Side-chain variants of a minibinder against UPF0225 protein ZRA01_26760

The target was UPF0225 protein ZRA01_26760 from Pseudomonadota.

Target sequence: MDTAYTQLLPPARLPDQNERPALSDAAMPQACPCGKPADYAACCGRYIDGGAPAPDAEALMRSRYTAFTLGREAYLLATWHPDYRPAELGLAEDSQTRWLGLQVRRHERVDETHAVVEFVARYKVGGRAHRLHETSRFLRVDGRWLYVDGDIHPA

Starting binder sequence: SKSEIEHKIAVMFVRVYRGKLKIEKAREEIEKIKDEKLRRHLAILANIAVEMKKNGWIFKQFLEKVKKTFTEKELEEIKNFLQDFKIAIIFF

The predicted pose of the binder on its target:
């Protein structure tokens, strides 16, 4: 999207004083942003970076949340059903949102090609936490689950 | 609080855009806001949200219209609303 928010993180390239980032070590054992108790590479990273198709709609939804938190716009567009896909998201310009977590409330496989996932995602803006509650619809097309759209519930 | 009101209205605008809520419902909630400056800003944003739905805009085009409508000071005052609305309309 546009530059109405200019939350650029400094393009750092560089490690500096006190920099001892656990995330830069060889063992990046951080729990996946989606909330499962596995590291990113063994969880959503398999789909986002590794090219494996998500095995069901819940895995896809979790990977899309993770991609959103990491700014992976191409993955989000590629996993969107083409008939519903927006032209662009502008996600790469967003660095000010602090994501707090994801709770999947329900995953229903309606039939071989239709699924629904209900979830709550939490984030902070302006020092206040907010929640987004959606029931999302998914279709399986040519063996791949794709996000279609969803009903956002009242705040 | 201002933040809670802005978030509620942002979600309502997404529901309007998606055809799940009529804009009149959002305008009714805006009219209940006691903070006059906040009420005025959100009323103007509601008009732009209607234009967004009518024209099939994505968030980028909504923001372009907002930038032409509000001063730089006002943009700073509504920046959290704009971020809430962006998140809600892009994420889902």
């Amino acid at each position: 999207m546009d530059t109405a928010y200019t939350q650029l993180l400094p393009p750092a390239r560089l490690p500096d004083q006190n920099e001892r980032p656990a995330l830069s070590d060889a063992a990046m054992p951080q729990a996946c942003p989606c909330g499962k108790p596995a590291d990113y590479a063994a969880c959503c990273g398999r789909y986002i970076d590794g090219g494996a198709p998500a095995p069901d709609a819940e895995a896809l939804m979790r990977s899309r949340y993770t991609a959103f938190t990491l700014g992976r716009e191409a993955y989000l567009l590629a996993t969107w059903h083409p008939d519903y896909r927006p032209a662009e998201l502008g996600l790469a310009e967003d660095s000010q949102t602090r994501w707090l977590g994801l709770q999947v409330r329900r995953h229903e496989r309606v039939d071989e090609t239709h699924a629904v996932v209900e979830f709550v995602a939490r984030y902070k803006v302006g020092g206040r936490a907010h929640r987004l509650h959606e029931t999302s619809r998914f279709l399986r097309v040519d063996g791949r689950w794709l996000y279609v759209d969803g009903d956002i519930h009242p705040a | 609080s201002k933040s809670e009101i802005e978030h509620k209205i942002a979600v309502m605008f997404v529901r309007v855009y998606r055809g799940k809520l009529k804009i009149e419902k959002a305008r009714e909630e805006i009219e209940k806001i006691k903070d006059e400056k906040l009420r005025r800003h959100l009323a103007i944003l509601a008009n732009i949200a209607v234009e967004m739905k009518k024209n099939g805009w994505i968030f980028k085009q909504f923001l372009e219209k907002v930038k032409k409508t509000f001063t730089e000071k006002e943009l700073e005052e509504i920046k959290n609303f704009l971020q809430d609305f962006k998140i809600a309309i892009i994420f889902f």

All structures and changes in binding were predicted by computation, and none was confirmed by measurement.

1. The first design carried F92P, at the binder's final residue, where phenylalanine lay against target F119 and E134. The edit was predicted to strengthen the interaction, and this design became the parent, the base for further edits. Proline contacted target M61, F119 and Y147, and its backbone hydrogen-bonded to target R64. Binder R18 also gained a salt bridge to target E134. The compact, rigid ring probably seated the chain end more favorably.

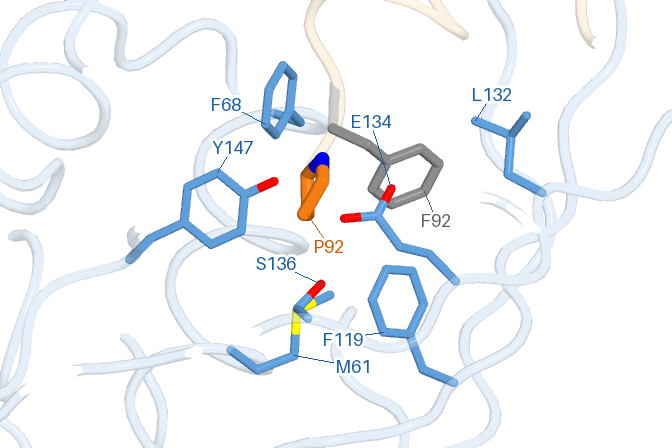
F92P near target M61, F119 and Y147, with the old side chain gray, the new one orange and target residues blue. Here and below, any dashes link polar atoms that lie close in one sampled model; the discussion ignores those that don't recur across predictions.

2. D84L replaced a helix 5 aspartate that hydrogen-bonded to target Y123 and touched H130. Applied to the parent, it yielded a tighter predicted binder and was carried forward. Leucine rested against target V125 and H130, suggesting that nonpolar packing suited this site better than a partly buried charge.

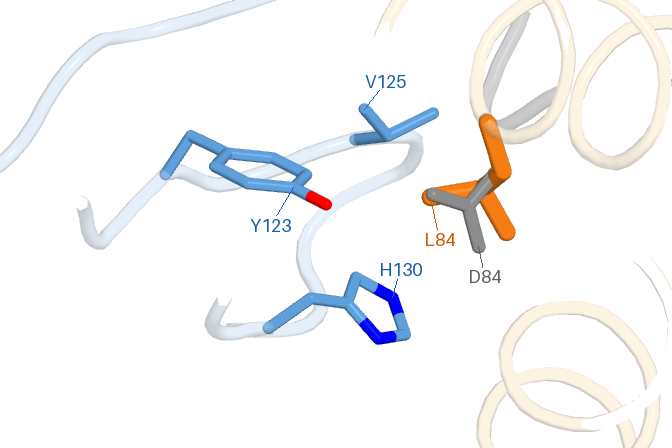
D84L beside target Y123, V125 and H130.

3. A88M enlarged a helix 5 alanine that only grazed target L132 and I152. Binding was expected to decrease relative to the parent. Methionine reached target I152, but binder H7 lost its hydrogen bond to target Y123, and binder F91 lost contact with target M61. The longer side chain may have crowded its neighbors.

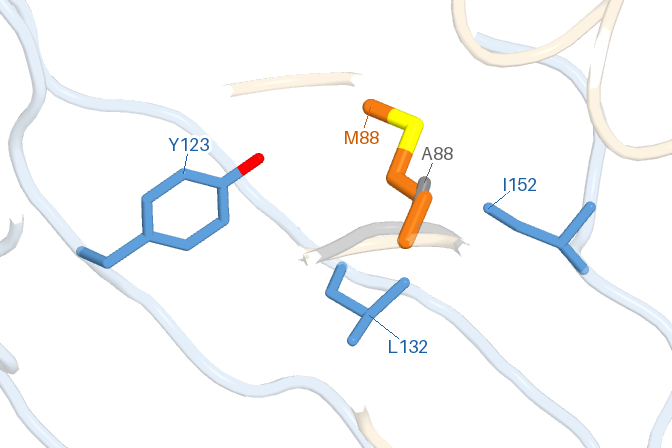
A88M among target Y123, L132 and I152.

4. P92Y removed the proline that met target M61, R64, F119 and Y147. In the prediction, it rendered the binder far less potent at binding. Tyrosine lay against target G150 instead, and the salt bridge from binder R18 to target E134 disappeared. The large, hydroxyl-bearing ring apparently did not fit the proline's site.

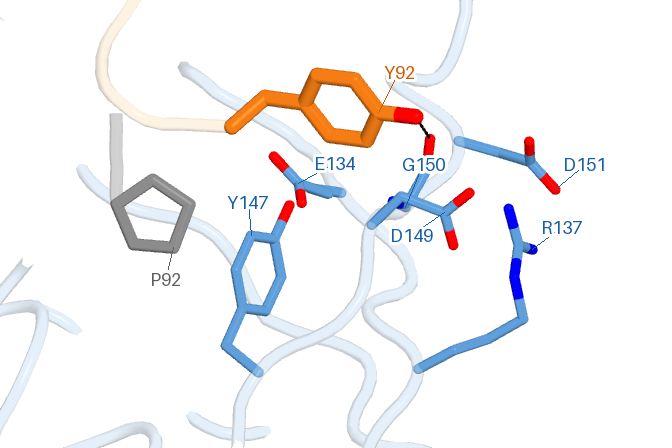
P92Y near target E134, Y147 and G150, with the old binder laid onto the new pose.

5. L84S shortened the leucine resting on target V125 and H130. The modelled binder ended up binding worse. Serine scarcely reached either residue. With both aspartate and serine ranked below leucine, the position seemed to reward hydrophobic bulk rather than mere absence of charge.

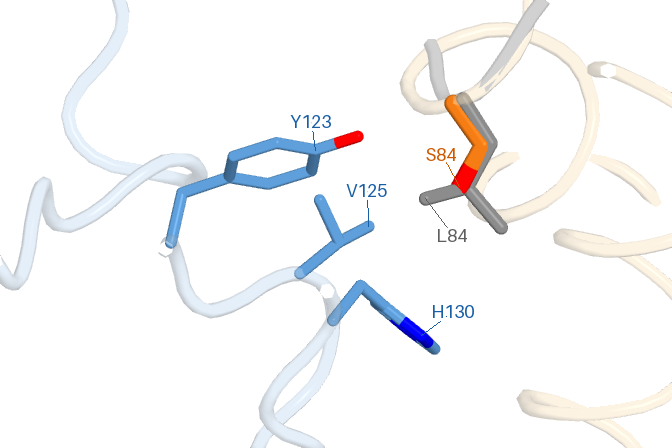
L84S beside target Y123, V125 and H130.

6. H7S/F91I altered a helix 1 histidine that engaged target Y123, H130 and the R131 backbone, and a loop phenylalanine enclosed by target M61, Y65, F68, W99, F119, A121 and L132. For this pair, predicted binding was lower. Serine lost the histidine's hydrogen bonds, while isoleucine no longer reached target M61 or A121. Either loss could have been responsible.

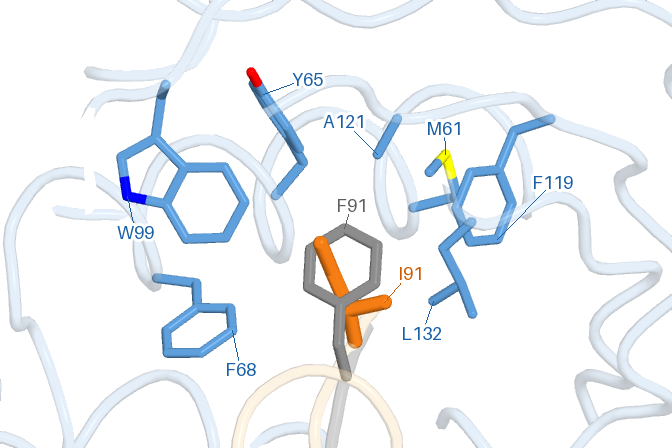
F91I among target M61, Y65, F68, W99 and F119.

7. K60H exchanged a helix 4 lysine that formed a salt bridge with target E88. The edit was predicted to leave the interaction essentially alone, and the parent was retained. Histidine touched and hydrogen-bonded to the same glutamate, perhaps compensating for the ion pair.

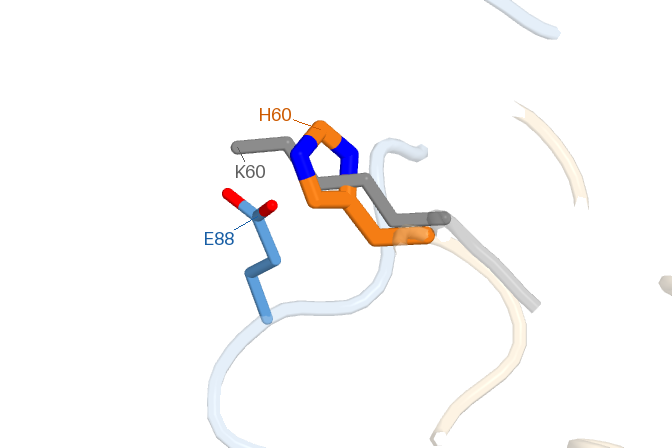
K60H beside target E88.

8. R18A truncated a helix 1 arginine that paired with target E134, hydrogen-bonded to the G150 backbone and touched I152. It yielded a looser predicted binder. Alanine made no persistent contact with the target, so a long polar side chain was probably needed to span this gap.

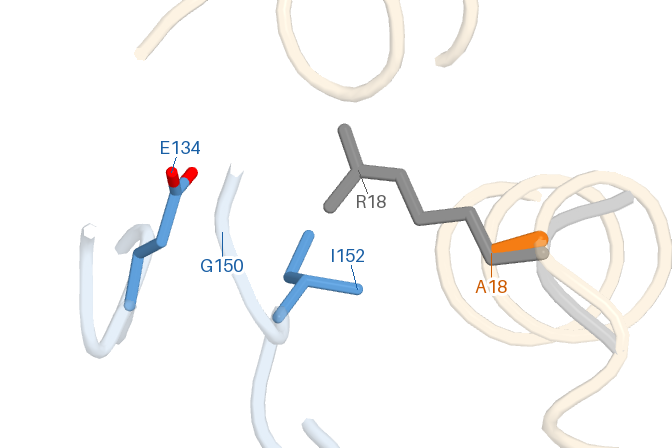
R18A near target E134, G150 and I152.

9. P92F restored the starting residue in place of the proline contacting target M61, R64, F119 and Y147. With this variant, binding was expected to decrease. Phenylalanine touched the same residues but lacked the backbone hydrogen bond to target R64. As in designs 1 and 4, terminal geometry seemed to matter more than aromatic surface.

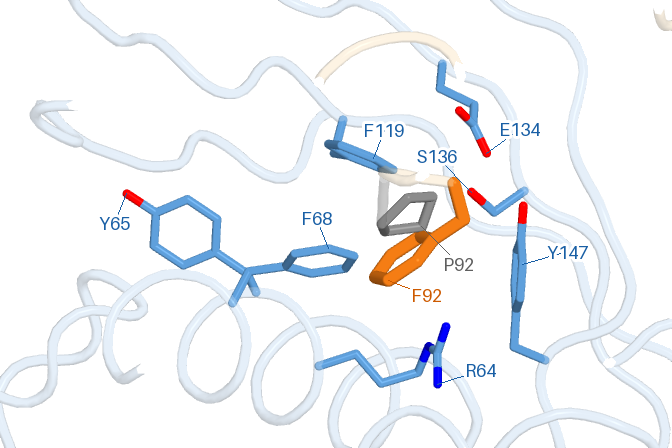
P92F near target R64, F119 and Y147.

10. S1D/I33V changed two loop residues, neither in lasting contact with the target. The pair rendered the modelled binder neither more nor less potent and was not kept. Binder D1 formed a salt bridge with target R128, while binder V33 remained uninvolved. An ion pair at a flexible terminus may have been worth little.

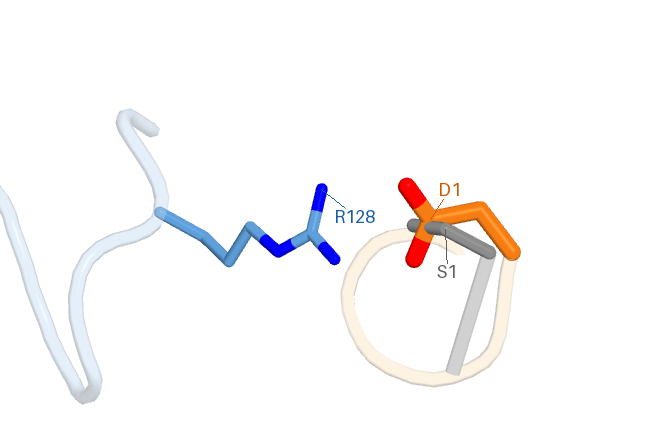
S1D beside target R128.

11. I87M replaced a helix 5 isoleucine lying against target T97, W99 and Y123. The binder ended up with about the same predicted affinity, and the parent stood. Methionine kept these partners, suggesting that either hydrophobic shape could cover the patch.

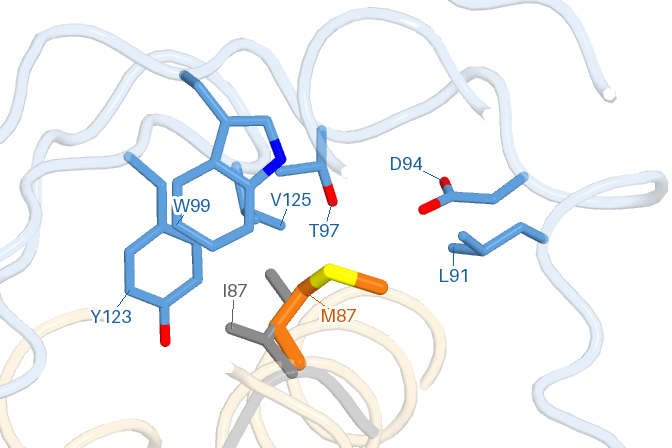
I87M among target T97, W99 and Y123.

12. Q83L removed a helix 5 glutamine that touched target Q96 and V125 and hydrogen-bonded to T97. For this edit, computed binding was steady, and glutamine was retained. Leucine preserved the packing without the hydrogen bond, which was apparently dispensable or offset by shifts elsewhere.

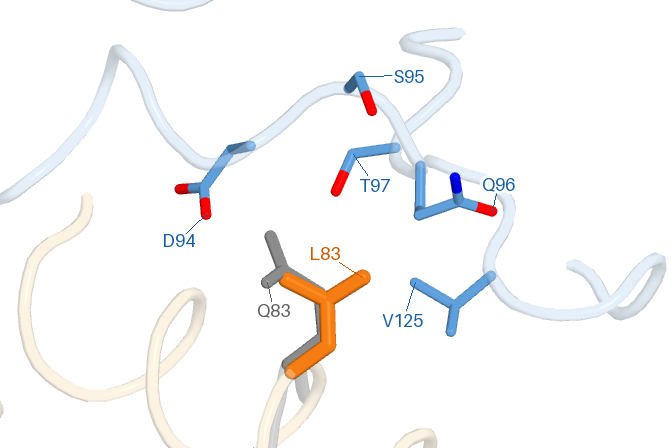
Q83L near target Q96, T97 and V125.

13. K60R/I90Y changed the lysine paired with target E88 and a helix 5 isoleucine touching target F68 and L89. Together the edits were predicted to strengthen the interaction, and both entered the parent. Arginine maintained the salt bridge. Tyrosine kept the isoleucine's partners, added target W80 and P86, and hydrogen-bonded to the E88 backbone. Its wider reach was a plausible explanation, although neither edit was tested alone.

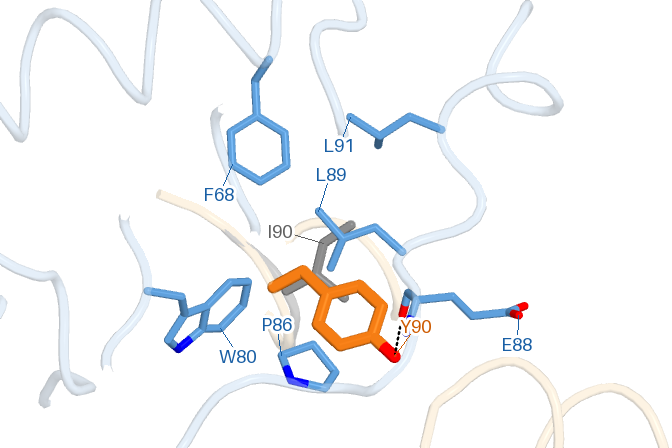
I90Y among target F68, W80, P86, E88 and L89.

14. F91Y added a hydroxyl to the binder phenylalanine in the pocket that included target M61, Y65, F68, W99 and F119. It yielded a far looser predicted binder. Tyrosine retained target F68 and W99 but gave up the rest of the pocket, touching target L91 and hydrogen-bonding to D94. The cost of burying a hydroxyl among nonpolar groups probably displaced the ring.

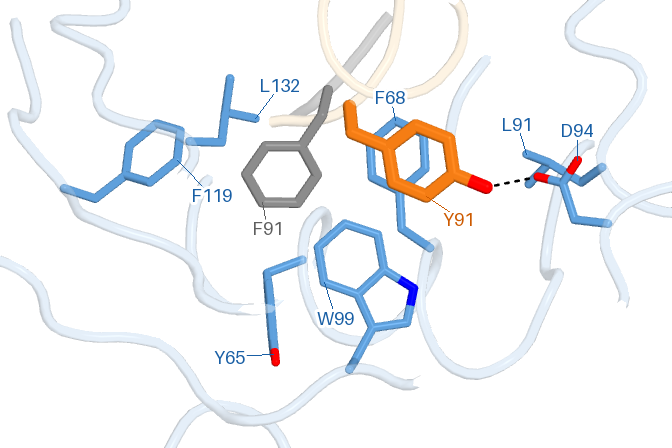
F91Y near target F68, L91, D94 and W99.

15. N80D introduced a charge where a helix 5 asparagine touched target V125. Binding was expected to stay level with the parent, which was retained. The similarly sized aspartate made the same contact, suggesting that the charge mattered little here.

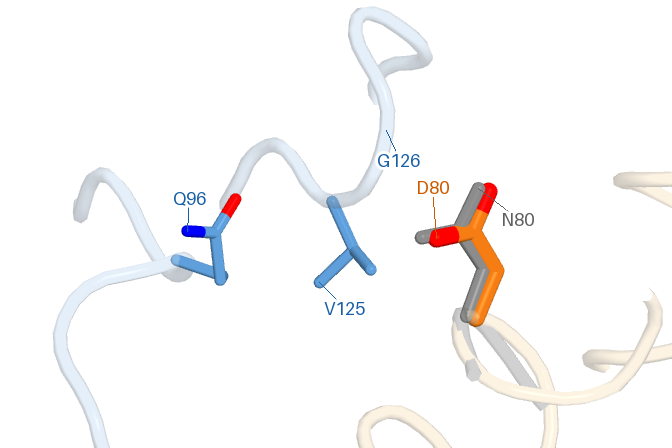
N80D beside target Q96, V125 and G126.

16. R18K/R60K replaced two arginines, the first hydrogen-bonded to the target G150 backbone and the second paired with target E88. The edits rendered the binder less potent in the prediction. The lysines preserved both polar interactions, although binder K60 no longer packed against the glutamate. Arginine's broader head group may have helped, but the contacts did not establish at which position.

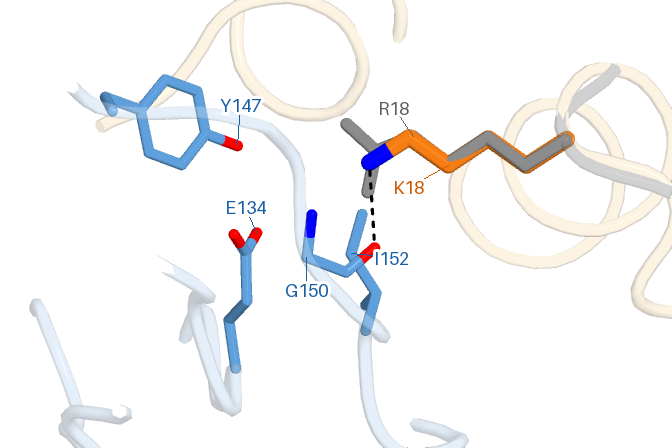
R18K near target E134, Y147, G150 and I152.

17. H7K exchanged the histidine that hydrogen-bonded to target Y123 and lay against H130. The modelled binder ended up binding worse. Lysine still touched target H130 and bonded to the R131 backbone, but lost the bond to Y123. The histidine ring was probably better shaped to engage that tyrosine.

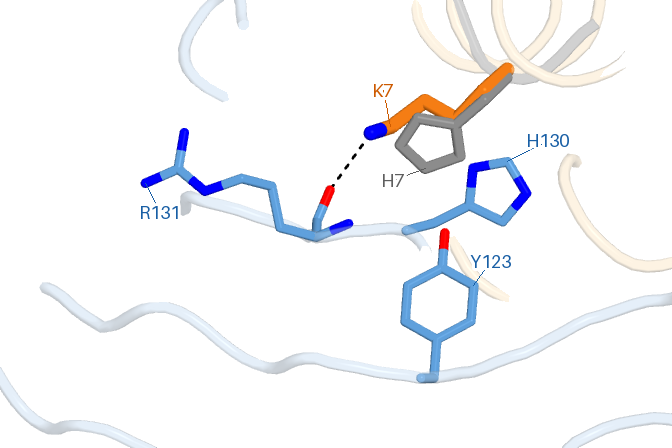
H7K beside target Y123, H130 and R131.

The best overall was design 13, which carried K60R/D84L/I90Y/F92P relative to the start and was predicted to bind far better, with a confidently modelled interface.

Final binder sequence: SKSEIEHKIAVMFVRVYRGKLKIEKAREEIEKIKDEKLRRHLAILANIAVEMKKNGWIFRQFLEKVKKTFTEKELEEIKNFLQLFKIAIYFP

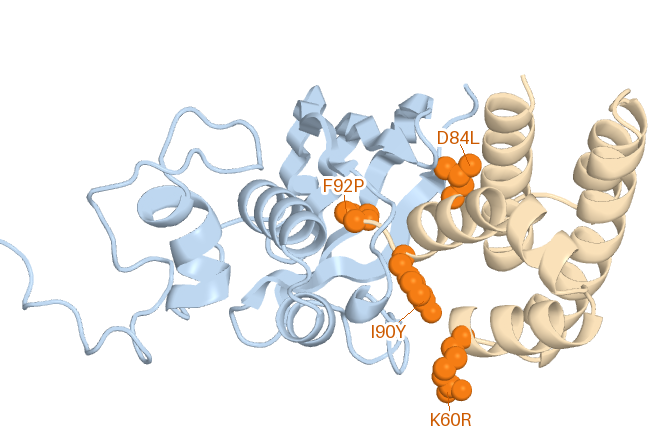
The final complex, with the target pale blue, the binder pale orange and side chains that differ from the start as orange spheres.

The predictions favored an interface anchored by the binder's C-terminal region: phenylalanine at 91 in the target's largely aromatic pocket, proline at 92 with its backbone bonded to target R64, and leucine at 84 against target V125 and H130. Binder position 87 accepted isoleucine or methionine, whereas 88 did better with a small side chain. Tyrosine at 90 and arginine at 60 were favored jointly, around the target loop bearing E88. On helix 1, the predictions favored histidine at 7, facing target Y123, and arginine at 18, reaching the target G150 backbone.

They weighed most heavily against tyrosine at binder positions 91 and 92, and also against phenylalanine at 92, short polar residues at 84, methionine at 88, lysine at 7 and truncation at 18. The edits tried at binder positions 1, 33, 80 and 83 made little predicted difference, even where a salt bridge was added.